# Recognition of a MerR family regulator by an antibody Fv

The target, a MerR family transcriptional regulator from Actinomycetes (possibly a single domain): MADSPNPADARLAIGEVAHLFGVTVGTVRSWERAGRISATRTPGGQRRFRRGDVEALLAQSAEASA

The starting Fv: VH: QVQLQQPGAELVKPGASVKLSCKASGYTSSKSNTNWVKQRPGQGLEWIGNILPYLELPHYNEKFKNKATLTVDTSSSTAYMQLSSLTSDDSAVYYCANSDKGSYYWGQGTLVTVSA VL: DIVMTQAAPSVPVTPGESVSISCRSSKSVYYYYYKDLLYWFLQRPGQSPQLLIYRVSNRFSGVPDRFSGSGSGTAFTLRISRVEAEDVGVYYCLQSGHRSATFGAGTKLELK

Predicted starting complex, target first:
């Protein structure tokens, strides 16, 4: 659960992103390597994804108006 | 505005596979979806699935999950649908349609005939 | 999955009359940022479908203003005022969701 003042700035782990899209972690990783979605790294090297970016791509796949 | 080019007809044998193409020209975006729709003669429209080229992410109607495979080639602005294990029930017109924020443009359809 | 019901398979009409076509969904589809991704299409005899209305009530470019859409939640209506001969064909509603979309079975508009 994101507690930040801006929910769009909350960070998601790669498994959470994969779950939201209904894809594998490997698929999300390939998207990140191709520049389709951006991640930052934790000190332990784990990818983190901005919730707002993930939600925008989900909306795009449902053809919602911006 | 976008125009979608589909082959007019495909004649195929039962048990085979066919790969249908949908080439976009004019203005298009990798963030616009390509939808695929089935219409048997005298019947209504059935949504098969779509694909978002930006993510190469397909979604399928559950009825077609084991029948259709959706892919894209973004370099040629062409979407593909492969239909496998064809039977006479697969004989239909197959439309592609490009949808994006308030628009929905249709190709002219490909008539697939499955005949021995 | 969502079921889209167009209760009338056909509607006879005299040119100049107004007609309403109904579309009802089995549940309200609420996508994260937007709701009511509901479209209306016309398929004239021998032609591909064409978009009339998007997001319930927005006329697509070039669609005459005698076409209007309304509704919310699970019940939606396409109204055609002063029907013309070129309006004959089959009208389909489509509800788009997060990972799927569903057409209604269609309503055929026929001249009497």
């Amino acid at each position: 659960m994101a507690d930040s003042p801006n929910p769009a700035d909350a960070r998601l782990a790669i498994g959470e992103v994969a779950h939201l899209f209904g894809v594998t972690v490997g698929t999300v990783r390939s998207w990140e390597r191709a520049g389709r979605i951006s991640a930052t790294r934790t000190p332990g090297g784990q990818r983190r994804f901005r919730r707002g970016d993930v939600e925008a791509l989900l909306a795009q796949s449902a053809e919602a108006s911006a | 505005q976008v125009q979608l080019q589909q082959p007019g007809a495909e004649l195929v044998k039962p048990g085979a596979s066919v790969k249908l193409s949908c080439k976009a020209s004019g203005y298009t975006s990798s963030k616009s979806n390509t939808n695929w729709v089935k219409q048997r003669p005298g019947q209504g429209l059935e949504w098969i699935g779509n694909i978002l080229p930006y993510l190469e992410l397909p979604h399928y109607n559950e009825k077609f999950k084991n029948k259709a495979t959706l892919t894209v080639d973004t370099s040629s602005s062409t979407a593909y649908m492969q239909l496998s294990s064809l039977t006479s029930d697969d004989s239909a017109v197959y439309y592609c349609a490009n949808s994006d924020k308030g628009s929905y443009y249709w190709g002219q359809g490909t008539l697939v005939t499955v005949s021995a | 999955d969502i079921v889209m019901t167009q209760a009338a398979p056909s509607v006879p009409v005299t040119p100049g009359e107004s007609v309403s076509i109904s579309c009802r969904s089995s549940k309200s589809v609420y996508y994260y940022y937007y709701k009511d991704l509901l479209y209306w299409f016309l398929q004239r005899p021998g032609q591909s479908p064409q978009l009339l209305i998007y997001r319930v009530s927005n006329r697509f470019s070039g669609v005459p203003d005698r076409f209007s859409g309304s509704g919310s939640g699970t019940a939606f209506t396409l109204r055609i005022s002063r029907v013309e001969a070129e309006d004959v064909g089959v009208y389909y509603c489509l509800q788009s969701g997060h990972r799927s979309a569903t057409f209604g079975a269609g309503t055929k508009l026929e001249l009497k």

The site was largely helical. VH initially met target Phe21, Trp31, Arg36, Leu57, Gln60 and Ser61, while VL met His19, Leu20, Glu55, Leu58, Ala59 and Ala62. Antibody residues are labelled VH or VL and numbered sequentially along each chain; unlabelled residues are the target's.

All structures and binding effects were computed, not measured. Each variant was compared with its parent, the best design so far, and only improvements were carried forward.

## 1. VH 52 and VL 37

VH leucine 52, against Gln60 and Ser61, was changed to phenylalanine, and VL leucine 37, against Ala62, to valine. Predicted binding rose greatly, making this the parent. The phenylalanine kept both partners, the valine met Ala64, and VL Tyr39 gained a hydrogen bond to Glu63. Either substitution may have improved the fit.

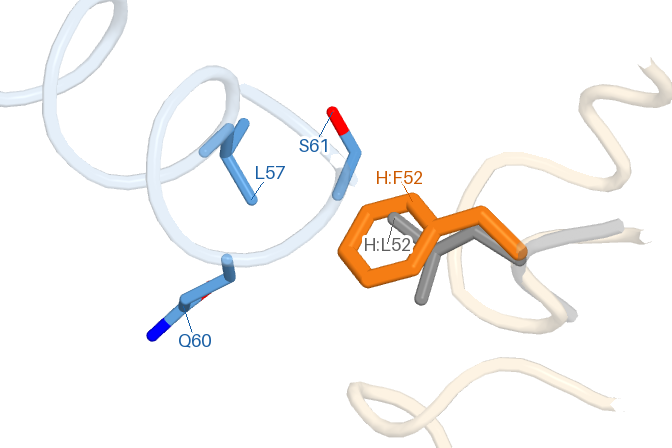
VH leucine 52 (gray) to phenylalanine (orange), with target Leu57, Gln60 and Ser61 (blue). Here and below, any dashes link polar atoms that lie close in one sampled model; the text goes by what most predictions agree on, which may be fewer bonds.

## 2. VH 52 and VL 32, 96, 99

VH phenylalanine 52 returned to leucine, alongside VL tyrosine 32 to alanine, serine 96 to alanine and arginine 99 to isoleucine. These VL residues had respectively touched Leu20, grazed Glu63 and bonded to Leu20's backbone. The modelled interaction was severely undermined. No reliable pose emerged to show why.

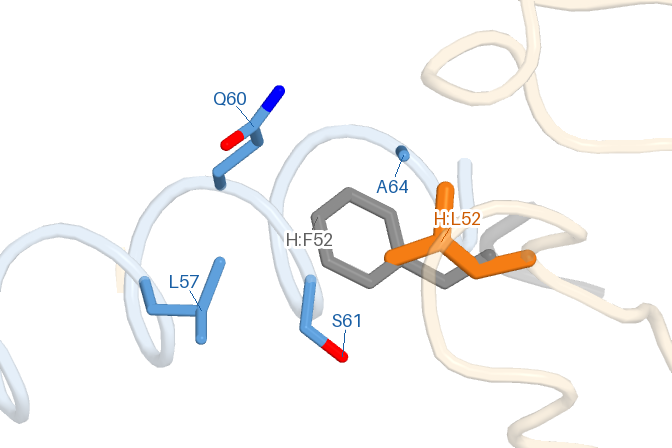
VH phenylalanine 52 to leucine, with target Gln60 and Ser61.

## 3. VH 101 and VL 34

VH lysine 101, against Glu63, became serine; VL tyrosine 34, hydrogen-bonded to the Glu55 and Ala59 backbones, became leucine. Binding was predicted to improve, and both were kept. The serine still met Glu63, while the leucine lay against Leu58, Ala59 and Ala64, a nonpolar patch plausibly suited to an aliphatic side chain.

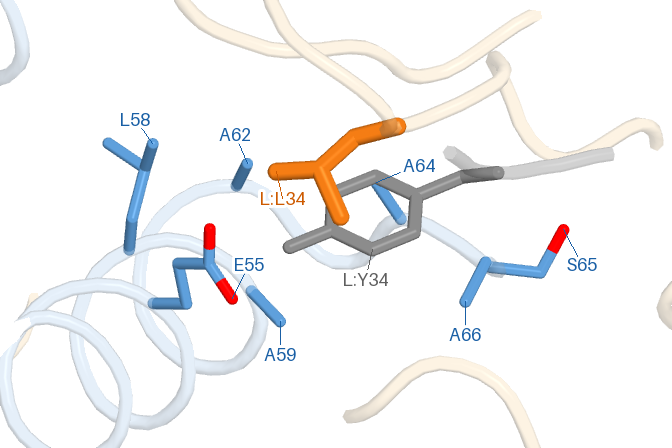
VL tyrosine 34 to leucine, with target Glu55, Leu58, Ala59 and Ala64.

## 4. VH 52, 59

VH phenylalanine 52, on Gln60 and Ser61, and VH histidine 59, grazing Phe21, both became tyrosine. The modelled variant bound far less favorably than its parent. Its placement was uncertain, so crowding by the larger side chains remained conjecture.

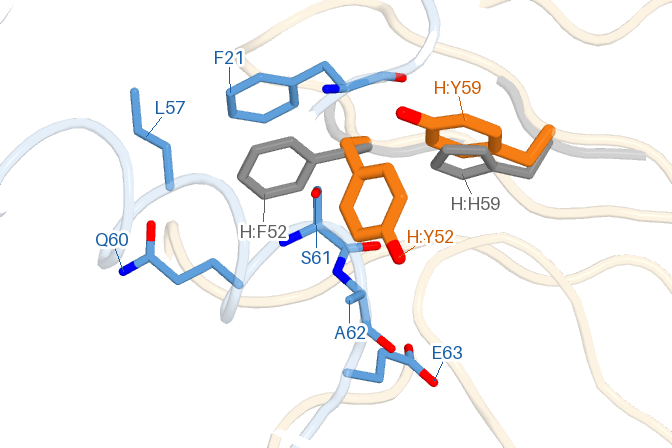
VH phenylalanine 52 and histidine 59 to tyrosine, overlaid on the parent's pose, with target Phe21, Gln60 and Ser61.

## 5. VH 35, 54, 99 and VL 98

VH asparagine 35 to glutamine and serine 99 to proline altered neighbors of Glu63. VH tyrosine 54 to phenylalanine and VL histidine 98 to asparagine altered backbone partners of Arg36 and Leu20, respectively. The predicted change was a large decrease in binding. The pose shifted and Glu63 lost two hydrogen bonds, perhaps partly because proline cannot donate one.

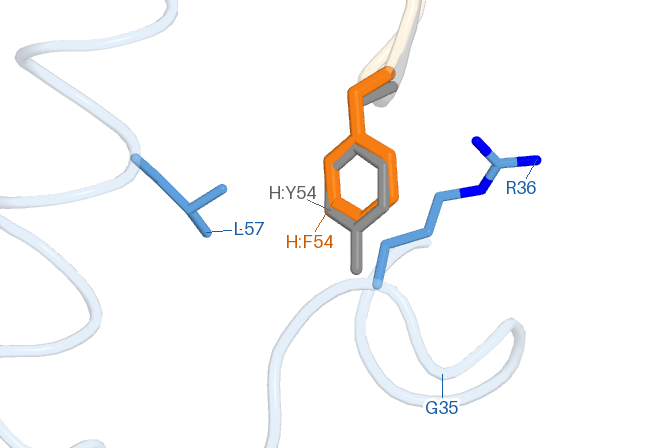
VH tyrosine 54 to phenylalanine, with target Arg36 and Leu57.

## 6. VH 33 and VL 96

VH asparagine 33, hydrogen-bonded to Glu63, became valine; VL serine 96, grazing Ala62 and Glu63, became alanine. With these substitutions, the computed interaction was greatly weakened. Valine made no lasting contact, suggesting that the carboxylate needed the amide's hydrogen bond, although that substitution was not isolated.

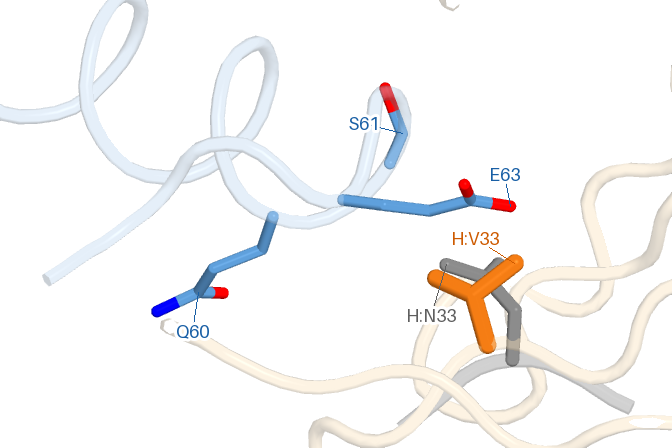
VH asparagine 33 to valine, with target Gln60, Ser61 and Glu63.

## 7. VH 54, 55

VH tyrosine 54, on Arg36 and Leu57, became leucine; VH leucine 55, on Phe21 and Trp31, became tyrosine. Expected binding was much reduced. No dependable pose resulted, though the exchange may have mismatched both packing surfaces.

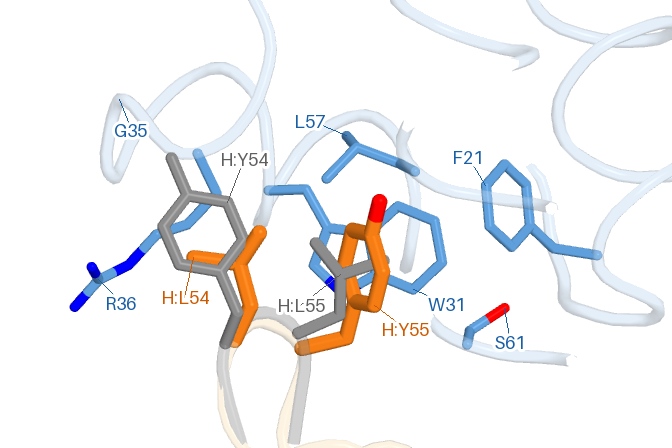
VH tyrosine 54 to leucine and leucine 55 to tyrosine, overlaid on the parent's pose, with target Phe21, Trp31 and Arg36.

## 8. VH 52, 99

VH phenylalanine 52, on Gln60 and Ser61, became tyrosine; VH serine 99, bonded to Glu63, became arginine. The variant was predicted to bind far less favorably. Like variant 4, it could not be placed reliably, casting suspicion on their shared tyrosine.

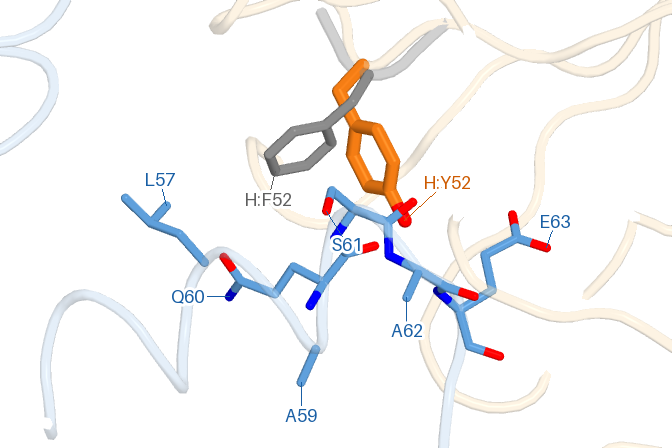
VH phenylalanine 52 to tyrosine, overlaid on the parent's pose, with target Gln60 and Ser61.

## 9. VL 37, 98

VL valine 37, on Ala64, became glutamine; VL histidine 98, touching Leu58 and bonded to Leu20's backbone, became proline. Computed binding decreased. Both new residues only skimmed the target, and the shifted pose broke the bonds from VH Asn33 and VH Ser99 to Glu63, a likely cost.

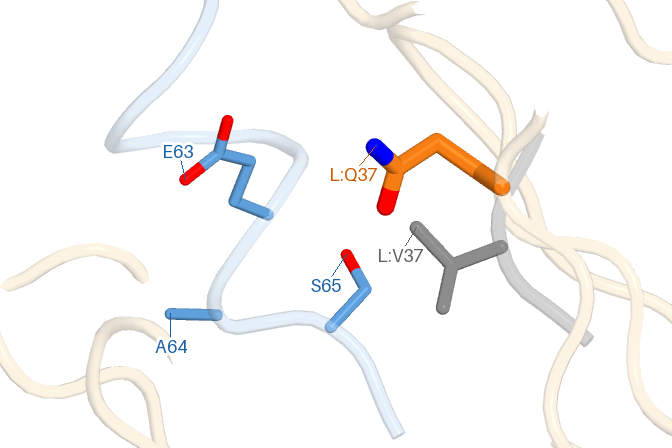
VL valine 37 to glutamine, with target Glu63 and Ala64.

## 10. VH 57 and VL 37

VH leucine 57, on Trp31, became isoleucine; VL valine 37, on Ala64, became histidine. Once these were made, the modelled interaction weakened sharply. Without a trustworthy pose, disturbed nonpolar packing was only a possible explanation.

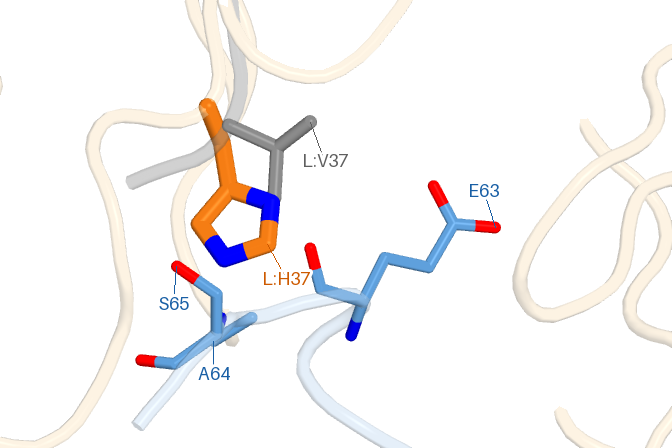
VL valine 37 to histidine, overlaid on the parent's pose, with target Glu63 and Ala64.

## 11. VH 99 and VL 99

VH serine 99, bonded to Glu63, became glycine; VL arginine 99, bonded to His19's backbone, became lysine. Predicted binding was greatly reduced. Both bonds vanished, the pose shifted, and VH Asn33 also released Glu63. The serine hydroxyl may have helped hold that carboxylate in place.

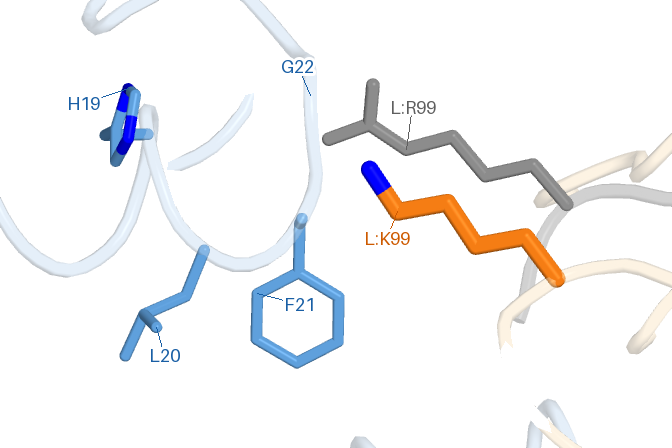
VL arginine 99 to lysine, with target His19 and Leu20.

## 12. VH 54 and VL 32

VH tyrosine 54, on Arg36 and Leu57, became leucine; VL tyrosine 32, touching Leu20 and bonded to Glu55, became glutamate. In the modelled complex, binding was less favorable. The leucine kept Leu57, but the glutamate disengaged, possibly repelled by Glu55. A new salt bridge between VH Glu56 and target Arg36 apparently could not compensate.

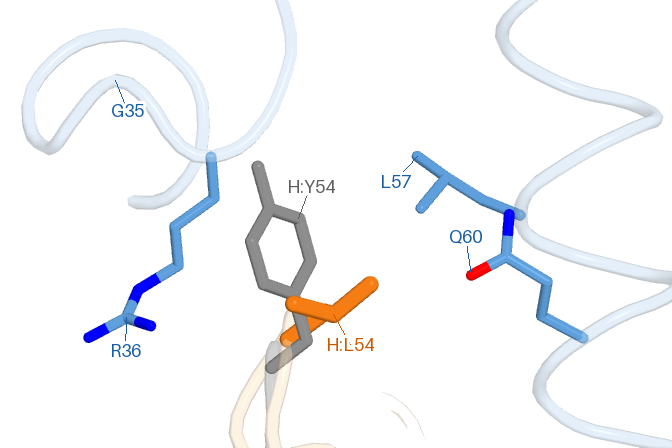
VH tyrosine 54 to leucine, with target Arg36 and Leu57.

## 13. VH 52, 99 and VL 39, 98

VH serine 99 and VL tyrosine 39, both beside Glu63, became arginine. VH phenylalanine 52, on Gln60 and Ser61, became threonine, and VL histidine 98, on Leu20 and Leu58, valine. A large decrease in binding was predicted. VL Arg39 formed a salt bridge with Glu63, but the shifted pose lost hydrogen bonds from VH Asn33 and VH Tyr54, perhaps outweighing it.

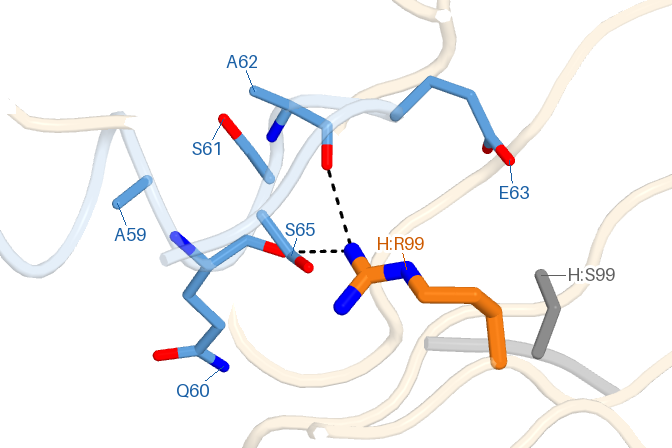
VH serine 99 to arginine, with target Gln60, Ala62, Glu63 and Ser65.

## 14. VL 31, 35

VL tyrosine 31, bonded to the His19 and Leu20 backbones, became histidine; VL lysine 35, grazing Ala64 and Ser65, became glycine. Together they severely undermined the computed interaction. Neither held contact in the shifted pose. Histidine may have been too short, or glycine may have loosened the loop.

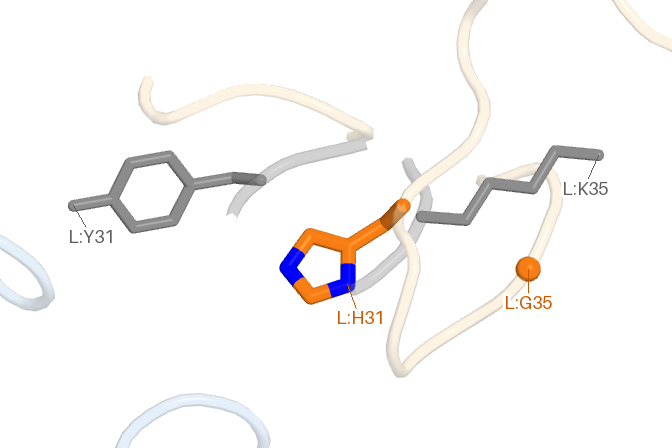
VL tyrosine 31 to histidine and lysine 35 to glycine, with the parent overlaid on the new pose and no target residue close enough to draw.

## 15. VH 53, 56, 100 and VL 97

VH proline 53 to arginine and glutamate 56 to isoleucine replaced residues without stable contacts. VH aspartate 100 and VL glycine 97, grazing Glu63 and Ala62 respectively, became serine. Predicted binding improved, giving a new parent. All four only brushed the target, but VH Lys31 gained packing on Leu57 and VL Arg55 on Ser65. Removing negative charge near Glu63 may have helped.

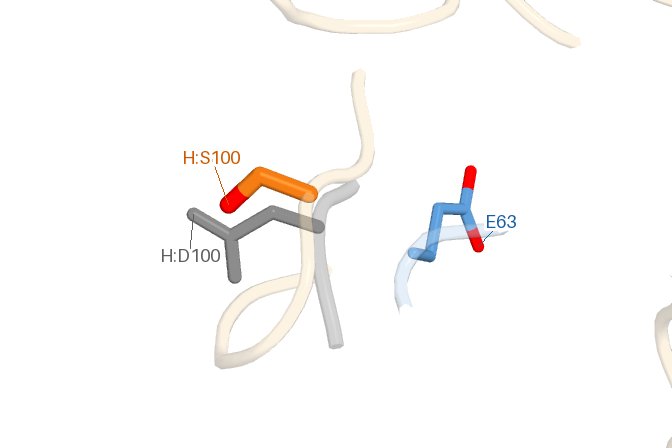
VH aspartate 100 to serine, with target Glu63.

## 16. VL 37, 98

VL valine 37, on Ala64, became phenylalanine; VL histidine 98, now only skimming Leu20, Leu58 and Ala62, became threonine. The modelled variant bound far less favorably. The threonine met Leu58, and the ring lay against Ala62 and Glu63, possibly explaining why VH Asn33 lost its bonds to Ser61 and Glu63.

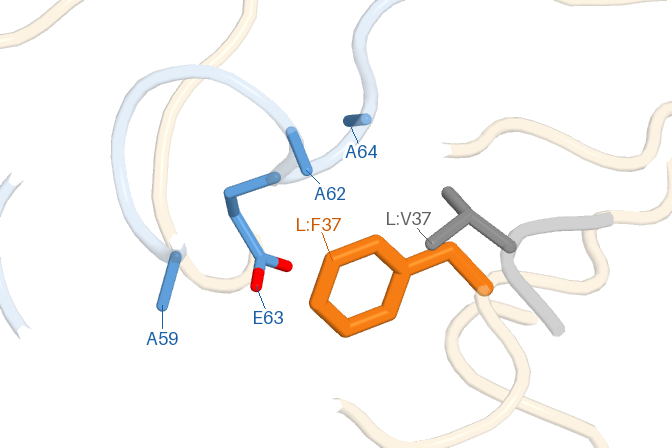
VL valine 37 to phenylalanine, with target Ala62, Glu63 and Ala64.

## 17. VH 100, 104

VH serine 100 to arginine and tyrosine 104 to asparagine replaced two marginal contacts with Glu63. Computed binding fell steeply. Both remained peripheral, but the pose shifted and VH Lys31 left Leu57 and Gln60, suggesting an indirect effect through loop shape.

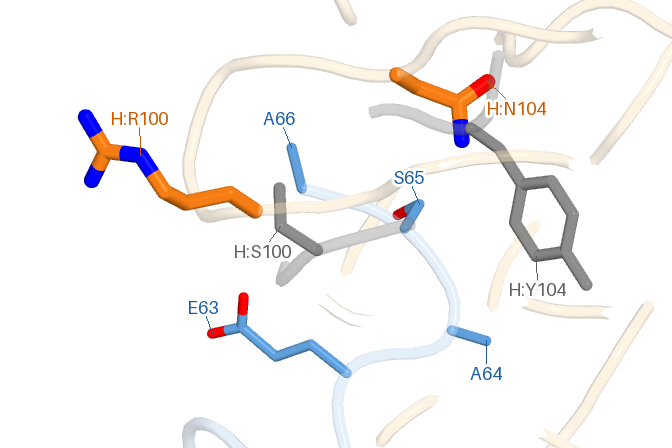
VH serine 100 to arginine and tyrosine 104 to asparagine, with target Glu63 through Ala66.

## 18. VH 54 and VL 31, 34, 99

VH tyrosine 54, on Arg36 and Leu57, became asparagine, and VL leucine 34, on the Leu58 patch, phenylalanine. Near His19 and Leu20, VL tyrosine 31 became arginine and VL arginine 99 glutamine. The predicted interaction was greatly weakened. The Fv adopted a different pose, reaching Glu16, Thr24 and Arg29, probably because several anchors changed at once.

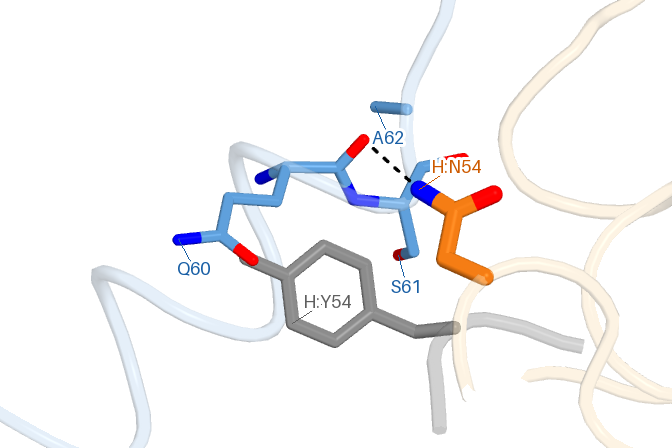
VH tyrosine 54 to asparagine, with the parent overlaid on the new pose beside target Gln60, Ser61 and Ala62.

## What the target asked of a binder

Variant 15, incorporating variants 1 and 3, was best overall, with a confidently modelled interface and far better predicted binding than the start.

Its sequence: VH: QVQLQQPGAELVKPGASVKLSCKASGYTSSKSNTNWVKQRPGQGLEWIGNIFRYLILPHYNEKFKNKATLTVDTSSSTAYMQLSSLTSDDSAVYYCANSSSGSYYWGQGTLVTVSA VL: DIVMTQAAPSVPVTPGESVSISCRSSKSVYYYYLKDVLYWFLQRPGQSPQLLIYRVSNRFSGVPDRFSGSGSGTAFTLRISRVEAEDVGVYYCLQSSHRSATFGAGTKLELK

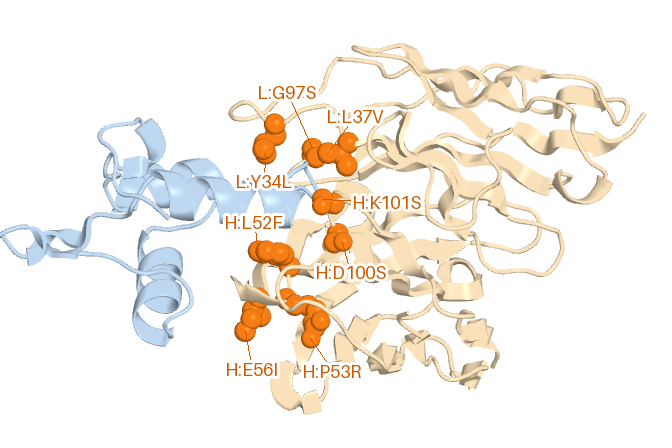
The final complex, with the target pale blue, the Fv pale orange and substituted side chains as orange spheres.

The predictions favored neutral hydrogen-bond donors around target Glu63: VH Asn33, VH Ser99 and VL Tyr39. They favored aromatic residues at four positions: VH Phe52 against Gln60 and Ser61, VH Tyr54 against Arg36 and Leu57, VL Tyr31 at His19 and Leu20, and VL Tyr32 at Arg51 and Glu55. Aliphatic side chains suited the nonpolar patches, with VH Leu55 and VH Leu57 on Trp31, VL Leu34 on Leu58 and Ala59, and compact VL Val37 on Ala64.

Disfavored variants included those with tyrosine at VH 52, larger residues at VL 37, acid facing Glu55, or a broken bond between VH Asn33 and target Glu63. Because substitutions always came in groups, these individual preferences remained inferences.